The target is a transcriptional regulator from Burkholderiales, and the chain shown may be only one domain of it.

Target sequence: MKVGIATVEKYKARTMAIARGEYVPSADEPKAWFRSLETLAQVLSAKNRALLALIAETNPASLNELVEKAGRAKSNLSRTLRTMESYGLVHFEEGHRREIAPRVTYSGVELEMTFQ

The binder is a nanobody, numbered here sequentially along its chain. Starting sequence: QVQLVETGGGLVQAGGSLRLSCAASGRTFSGYAMAWFRQAPGTEREFVALINLQLIDIYADSVKGRFVISRDNDKNMAYLQMNSLKSEDTAIYYCGATRGGLLYPLLNPSDYDYWGQGTQVTVSS

A model of the two together, with the target as the first chain:
Amino acid sequence: MKVGIATVEKYKARTMAIARGEYVPSADEPKAWFRSLETLAQVLSAKNRALLALIAETNPASLNELVEKAGRAKSNLSRTLRTMESYGLVHFEEGHRREIAPRVTYSGVELEMTFQ
Amino acid sequence: QVQLVETGGGLVQAGGSLRLSCAASGRTFSGYAMAWFRQAPGTEREFVALINLQLIDIYADSVKGRFVISRDNDKNMAYLQMNSLKSEDTAIYYCGATRGGLLYPLLNPSDYDYWGQGTQVTVSS
């Protein structure tokens, strides 16, 4: 997944320019926008990247199964996964008996950043 | 898969307010971007408002400053608060959902995979 850095204001302005026909986005543009490089570093920390790798490797059947494999407190893990979901890095699938299972949406992330 | 049901439509006097609700089924609601579209007779579905996974809200120019979209992921609900209603706001209002990231403009009906049946809003003068 390609990601970029933009303020909320710039993201909204771009979206409205598209709506008015003033800008036509390419298919090659970033799929997610972080407010800052610092926020990107927090969301994609080494610990969080290891968690994404674990999910991708094991395809856990539920949040509880992931908790057992990750060795992290369930509340912290759930909060981290919901944050990742809001950036499109993780999604949940409904499984057996209405359990929800975390899945990695992309195999990796590419940051595009210009100094202009 | 998600099923959507709109409620809260009705007849309202011009200048009045109305709150639409969109109830979603399932346990994966937080992973969906949500939007409201509207359709008057003889027209195509028109974008009204969206709210993405980061709670960033976007509005059509015709409703900006009057309408507020919101969501409650714990209740599987999306809302459209409509204030200062005008006769031209008369339409069937549809909620739409798609599993999406922050990048999609999500401004076209074709961007949304799931739709409710719609709720009628009629603004009298």

Every structure and every binding effect described here was computed; nobody made these nanobodies or tested them in a lab.

The first mutant carried two changes in CDR1, G26→S and G31→I. In the starting design, the template here, G26 only grazed the target's E94, while the backbone of G31 hydrogen-bonded to the target's E85. The pair is predicted to weaken binding. S26 made no lasting contact, and I31 lay against the target's R82 without the bond to E85. Nearby, the binder's R27 lost its hydrogen bond to the backbone of R98, and T28 came away from F92 and E93. Isoleucine's side chain is nonpolar, so it probably could not make up for the lost polar contacts. The template stayed as it was.

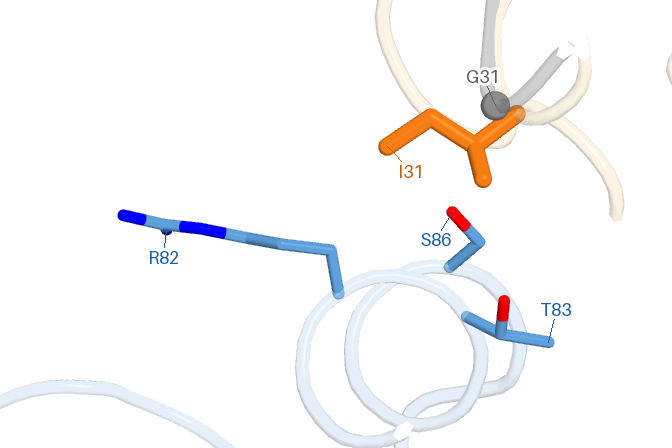
G31→I in CDR1, with the old side chain in gray, the new one in orange and the target's R82, T83 and S86 in blue. The close-ups each come from a single predicted structure, whose polar contacts are dashed; a bond that most other predictions lack is treated as absent in the text.

Next came T28→G in CDR1 with L53→F in CDR2. T28 had rested on the target's F92 and E93, and L53 on its S86. This mutant, too, is expected to reduce affinity. F53 kept S86 and added the target's Y87, but G28 was left with only a slight touch on R82. Elsewhere, S30 and G31 lost their hydrogen bonds to E85, and R27 no longer packed against R98. Glycine has no side chain to cover the target's F92, which may be part of the cost, though the two changes were not separated. The template was kept.

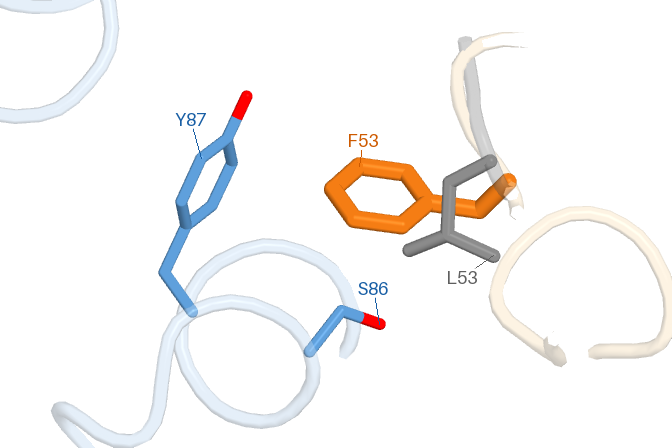
L53→F in CDR2, beside the target's S86 and Y87.

A single change in CDR3 followed, L103→N. L103 had packed against the target's K31. The effect is predicted to be neutral, so the template did not change. N103 barely reached K31, and no other contact shifted notably. The leucine's hold on K31 was probably worth little in this setting, as losing most of it made no clear difference.

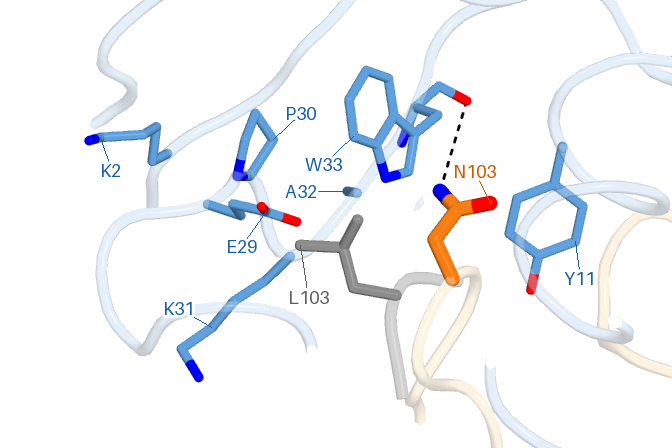
L103→N in CDR3, near the target's K2, Y11, E29, P30, K31, A32 and W33.

The next mutant paired T28→W in CDR1 with R99→V in CDR3. In the template, T28 lay against the target's F92 and E93, while R99 both packed on H91 and hydrogen-bonded to it. The combination is predicted to be strongly deleterious, and the template stood. The modelled placement of this mutant on the target was too uncertain to read contacts from, so neither change can be blamed and no structural reason can be given.

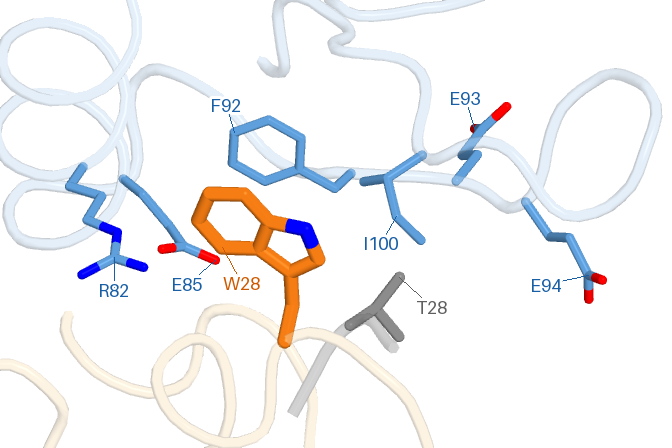
T28→W in CDR1, drawn with the target's R82, E85, F92, E93, E94 and I100.

Position 28 was changed again, this time T28→L, together with G101→Y in CDR3. T28 still packed on the target's F92 and E93; G101 had no lasting contact. This pair is predicted to strengthen binding, and it became the new template. L28 kept both neighbors and added I100. Y101 packed on the target's H91 and T105, and its backbone hydrogen-bonded to Y106. R27 gained a salt bridge with E94, and N52 a hydrogen bond to Y11. Q54 exchanged its hydrogen bond to S86 for one to the backbone of W33, and R99 stopped packing on H91. A larger nonpolar side chain at 28 probably suits F92 and I100, but the benefit belongs to the pair.

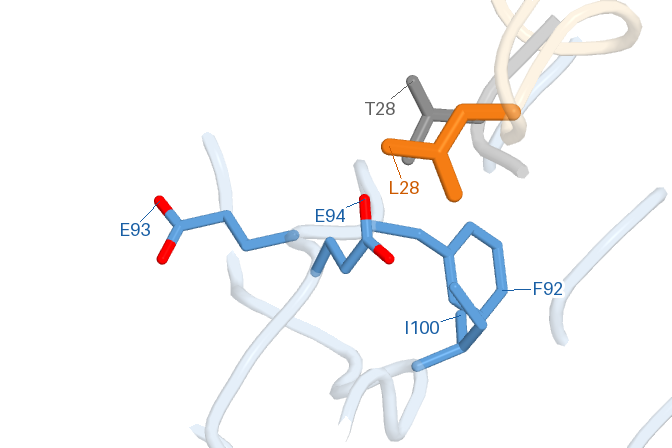
T28→L in CDR1, against the target's F92, E93, E94 and I100.

R27→E then reversed a charge in CDR1. R27 formed a salt bridge with the target's E94, hydrogen-bonded to the backbone of R98 and packed on E94, R98 and I100, despite sitting close to the like charge of R98. The change is predicted to diminish binding severely, and the template was retained. E27 kept only its packing on I100. N52 and Q54 also lost their hydrogen bonds to Y11 and to the backbone of W33. The likely reason is charge: a glutamate near E94 meets repulsion where arginine found attraction.

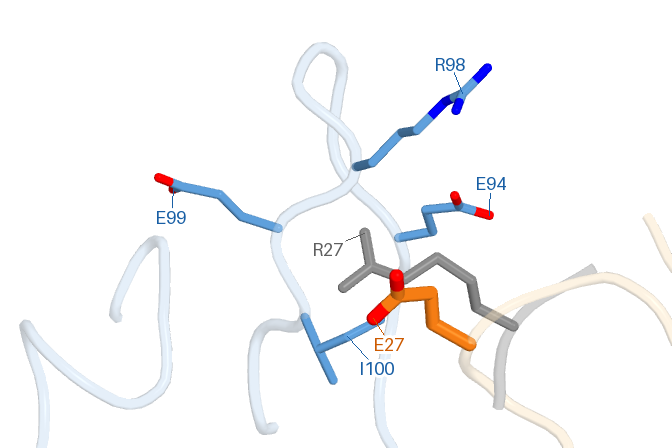
R27→E in CDR1, with the target's E94, R98, E99 and I100.

The following mutant joined L53→N in CDR2 to Y101→I in CDR3. L53 packed on the target's E85 and S86; Y101 packed on H91 and T105, with its backbone bonded to Y106. Together the changes are expected to reduce affinity greatly, so the template remained. N53 held on to S86 alone, and I101 only brushed S86, Y87 and G88. L103 picked up packing on Y11 and W33, but S30 lost its bond to E85 and N52 its bond to Y11. Isoleucine lacks tyrosine's aromatic ring, which may explain the lost packing on H91, though the two changes cannot be weighed separately.

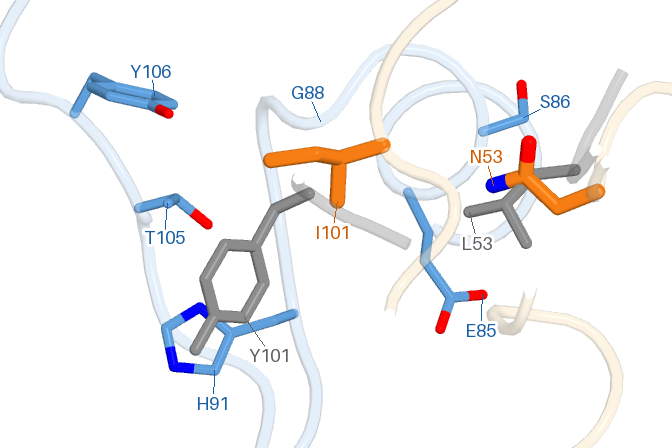
Y101→I in CDR3 and L53→N in CDR2, with the target's E85, S86, G88, H91, T105 and Y106.

L28→G tested position 28 alone. L28 packed on the target's F92, E93 and I100. Removing that side chain is predicted to weaken binding by a large margin, and the template was unchanged. G28 had no steady contact, Y101 no longer packed on H91, and N52 and Q54 lost their hydrogen bonds to Y11 and the backbone of W33. The simplest reading is that the nonpolar surface of F92 and I100 needs a side chain to cover it.

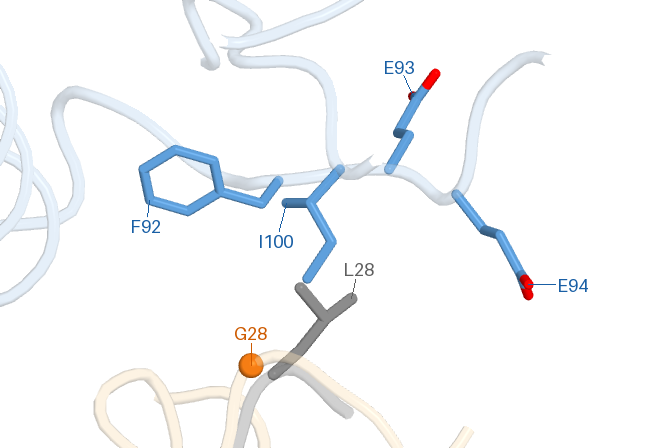
L28→G in CDR1, near the target's F92, E93, E94 and I100.

L102→K put a charged residue into CDR3. L102 had only a faint contact with the target's Y106. The change is predicted to be beneficial, and this mutant became the template. Yet K102 made no steady contact itself. Y104 gained packing on the target's T15, while S30 lost its hydrogen bond to E85. These small shifts do not clearly explain the gain; lysine may simply be more at ease than leucine where the side chain is not buried against the target.

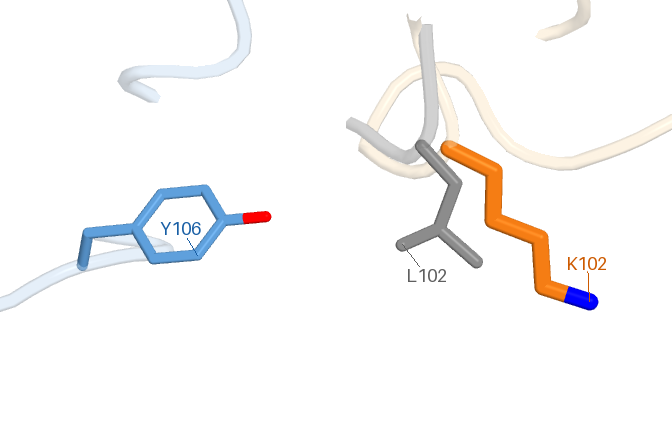
L102→K in CDR3, with the target's Y106.

I58→F in CDR2 was then combined with D111→E in CDR3. I58 packed on the target's Y11, K12 and T15, whereas D111 had no steady contact. The pair is predicted to be highly deleterious, leaving the template in place. F58 kept all three neighbors and added M16, and E111 still touched nothing. Farther along CDR3, the backbone of Y101 lost its bond to Y106, L103 left A32 and Y104 left Y11. The bulk of phenylalanine may have disturbed the fit around it, but the contacts do not settle which change did the harm.

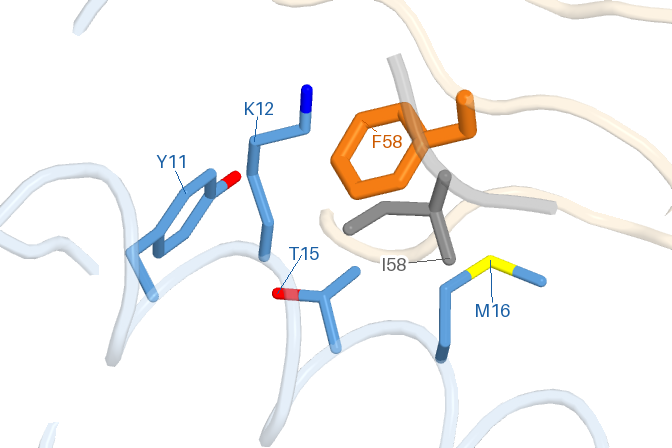
I58→F in CDR2, against the target's Y11, K12, T15 and M16.

A33→I enlarged a CDR1 residue that had no steady contact with the target. It is predicted to diminish binding sharply, and the template carried on. I33 did not reach the target either. I58 exchanged Y11 for M16, L107 also reached M16, and Y101 and Y104 lost hydrogen bonds to Y106 and T15. With no direct contact to blame, a plausible cause is that the larger side chain upset the nanobody's own packing.

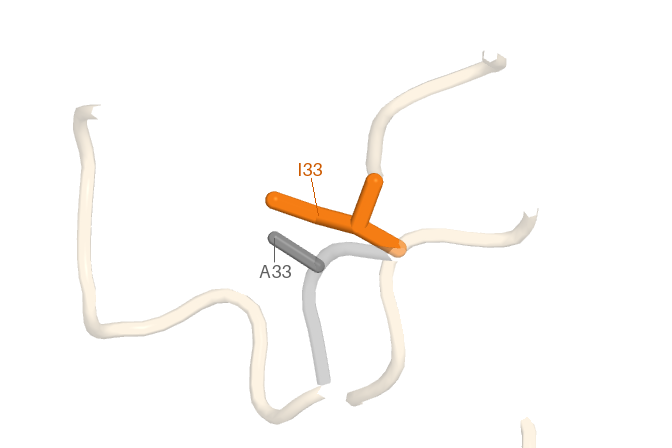
A33→I in CDR1, where no target residue is close enough to be drawn.

The next pair was R27→Q in CDR1 and R99→M in CDR3. R27 made its salt bridge with the target's E94 and its bond to the backbone of R98, while R99 hydrogen-bonded to the backbone of F92. The mutant is expected to leave affinity about the same, and the template was not replaced. Q27 hydrogen-bonded to E94 and to the backbone of R98, and still packed on R98 and I100. M99 had only a slight touch on H91. Glutamine is polar but uncharged, so it could probably keep much of arginine's role without the repulsion a glutamate would face.

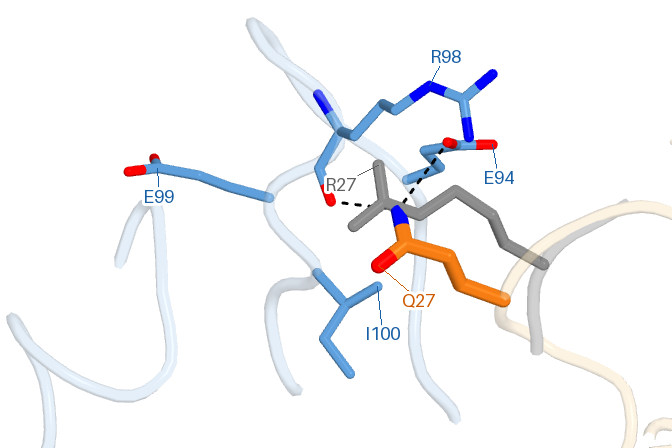
R27→Q in CDR1, with the target's E94, R98, E99 and I100.

I56→M in CDR2 came with R99→T in CDR3. I56 packed on the target's Y11 and K12; R99 again held the backbone of F92. Binding is predicted to be weakened strongly, and the template stayed. M56 kept Y11 but lost K12, and T99 had no steady contact. Y104 also lost its hydrogen bond to T15 and its packing on E29 and W33. Methionine is nonpolar like isoleucine, so polarity does not explain the result, and the pair leaves the cause open.

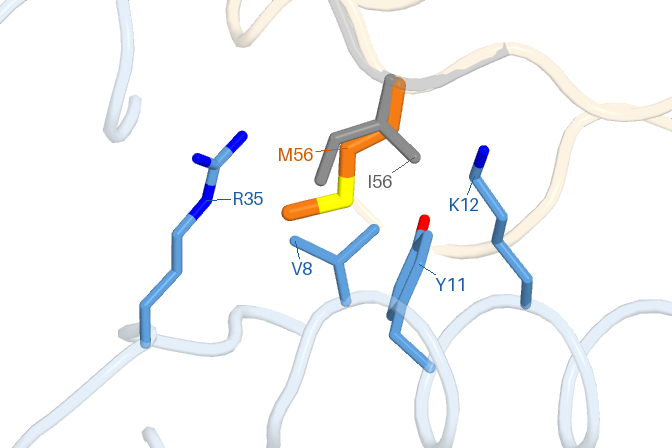
I56→M in CDR2, near the target's V8, Y11, K12 and R35.

Two CDR3 changes followed, G100→H and L107→V. G100 had no steady contact, and L107 packed on the target's T15, I18 and A19. This mutant is predicted to boost binding, and it became the template. H100 packed on H91, while the smaller V107 kept I18 and A19 but released T15. I58 gained M16; Y104 lost its contacts with T15 and K31. The new aromatic contact between H100 and H91 is a reasonable explanation, though L107→V may have contributed.

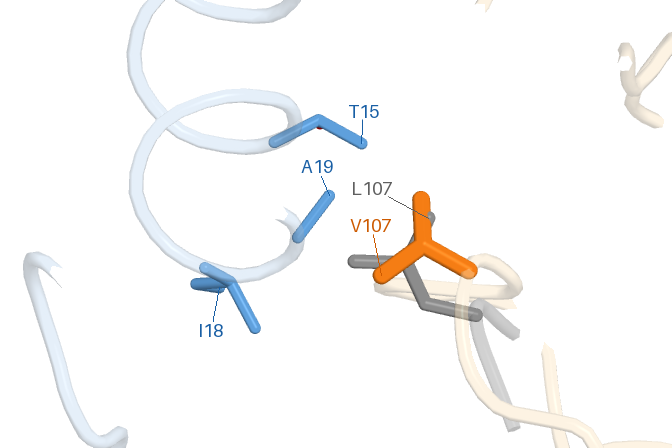
L107→V in CDR3, beside the target's T15, I18 and A19.

H100→E and L103→Y altered the same loop. H100 packed on the target's H91, and L103 on K31, A32 and G88. The pair is predicted to be deleterious, so the template held. Neither E100 nor Y103 made a steady contact. R27 lost its packing on E94 and V107 its packing on I18, while Y101 gained G88 and Y104 gained K31. Glutamate lacks histidine's aromatic ring, which may account for the lost contact with H91.

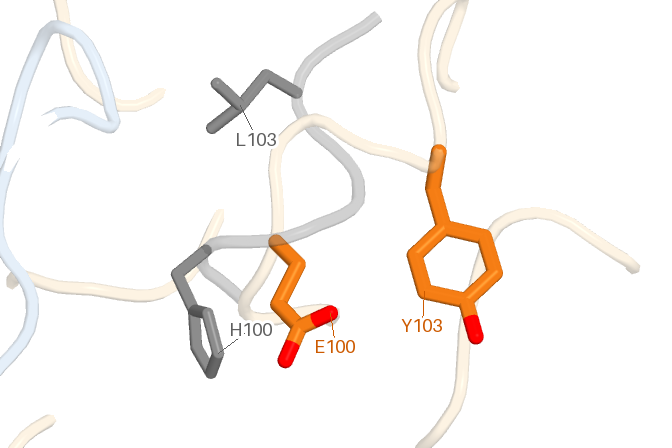
L103→Y and H100→E in CDR3, where no target residue is close enough to be drawn.

Q54→Y and Y59→L both fell in CDR2. Q54 packed on the target's S86 and Y87, and Y59 only skimmed M16. The mutant is expected to have much reduced affinity, and the template was kept. Y54 nevertheless retained both neighbors and added a hydrogen bond to the backbone of S86, while L59 touched M16 as lightly as before. The contacts do not explain this loss.

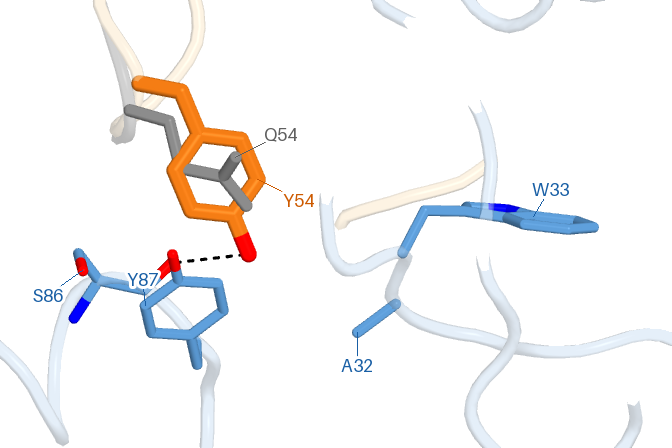
Q54→Y in CDR2, with the target's A32, W33, S86 and Y87.

The best design overall was therefore the mutant that added G100→H and L107→V, on top of T28→L, G101→Y and L102→K. It is predicted to bind far more strongly than the starting design.

Final sequence: QVQLVETGGGLVQAGGSLRLSCAASGRLFSGYAMAWFRQAPGTEREFVALINLQLIDIYADSVKGRFVISRDNDKNMAYLQMNSLKSEDTAIYYCGATRHYKLYPLVNPSDYDYWGQGTQVTVSS

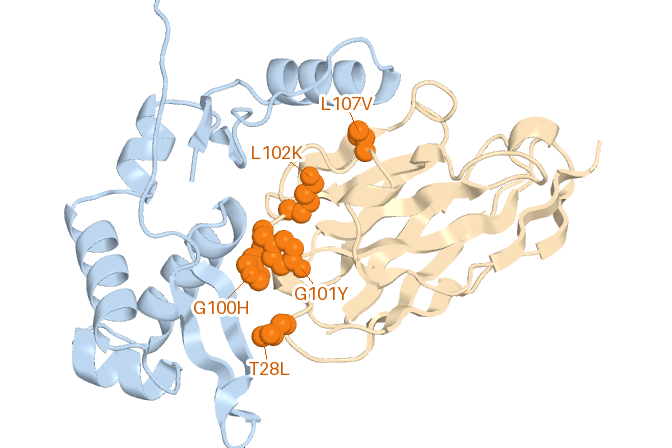
The whole final complex, with the target in pale blue, the binder in pale orange and the side chains that differ from the start as orange spheres.

For this target, the predictions favor a CDR1 that matches both charge and grease. Position 27 wants a positive or neutral polar side chain near the target's E94 and R98, not a negative one. Position 28 wants leucine over F92 and I100; glycine leaves that patch bare. Position 33 should stay small.

In CDR2, isoleucines at 56 and 58 cover the target's Y11 and K12, and leucine at 53 and glutamine at 54 are the safer choices, though their replacements were tried only in pairs. D57 and D61 pair with the target's K12 and R20, and were never varied.

In CDR3, the predictions favor histidine at 100 facing H91, tyrosine at 101, lysine at 102 and valine at 107, with all but the lysine judged in company. Position 103 is less clear: asparagine was tolerated in the starting design, while tyrosine was part of a losing pair. Above all, avoid a negative charge beside E94, and do not assume that extra contacts mean stronger predicted binding.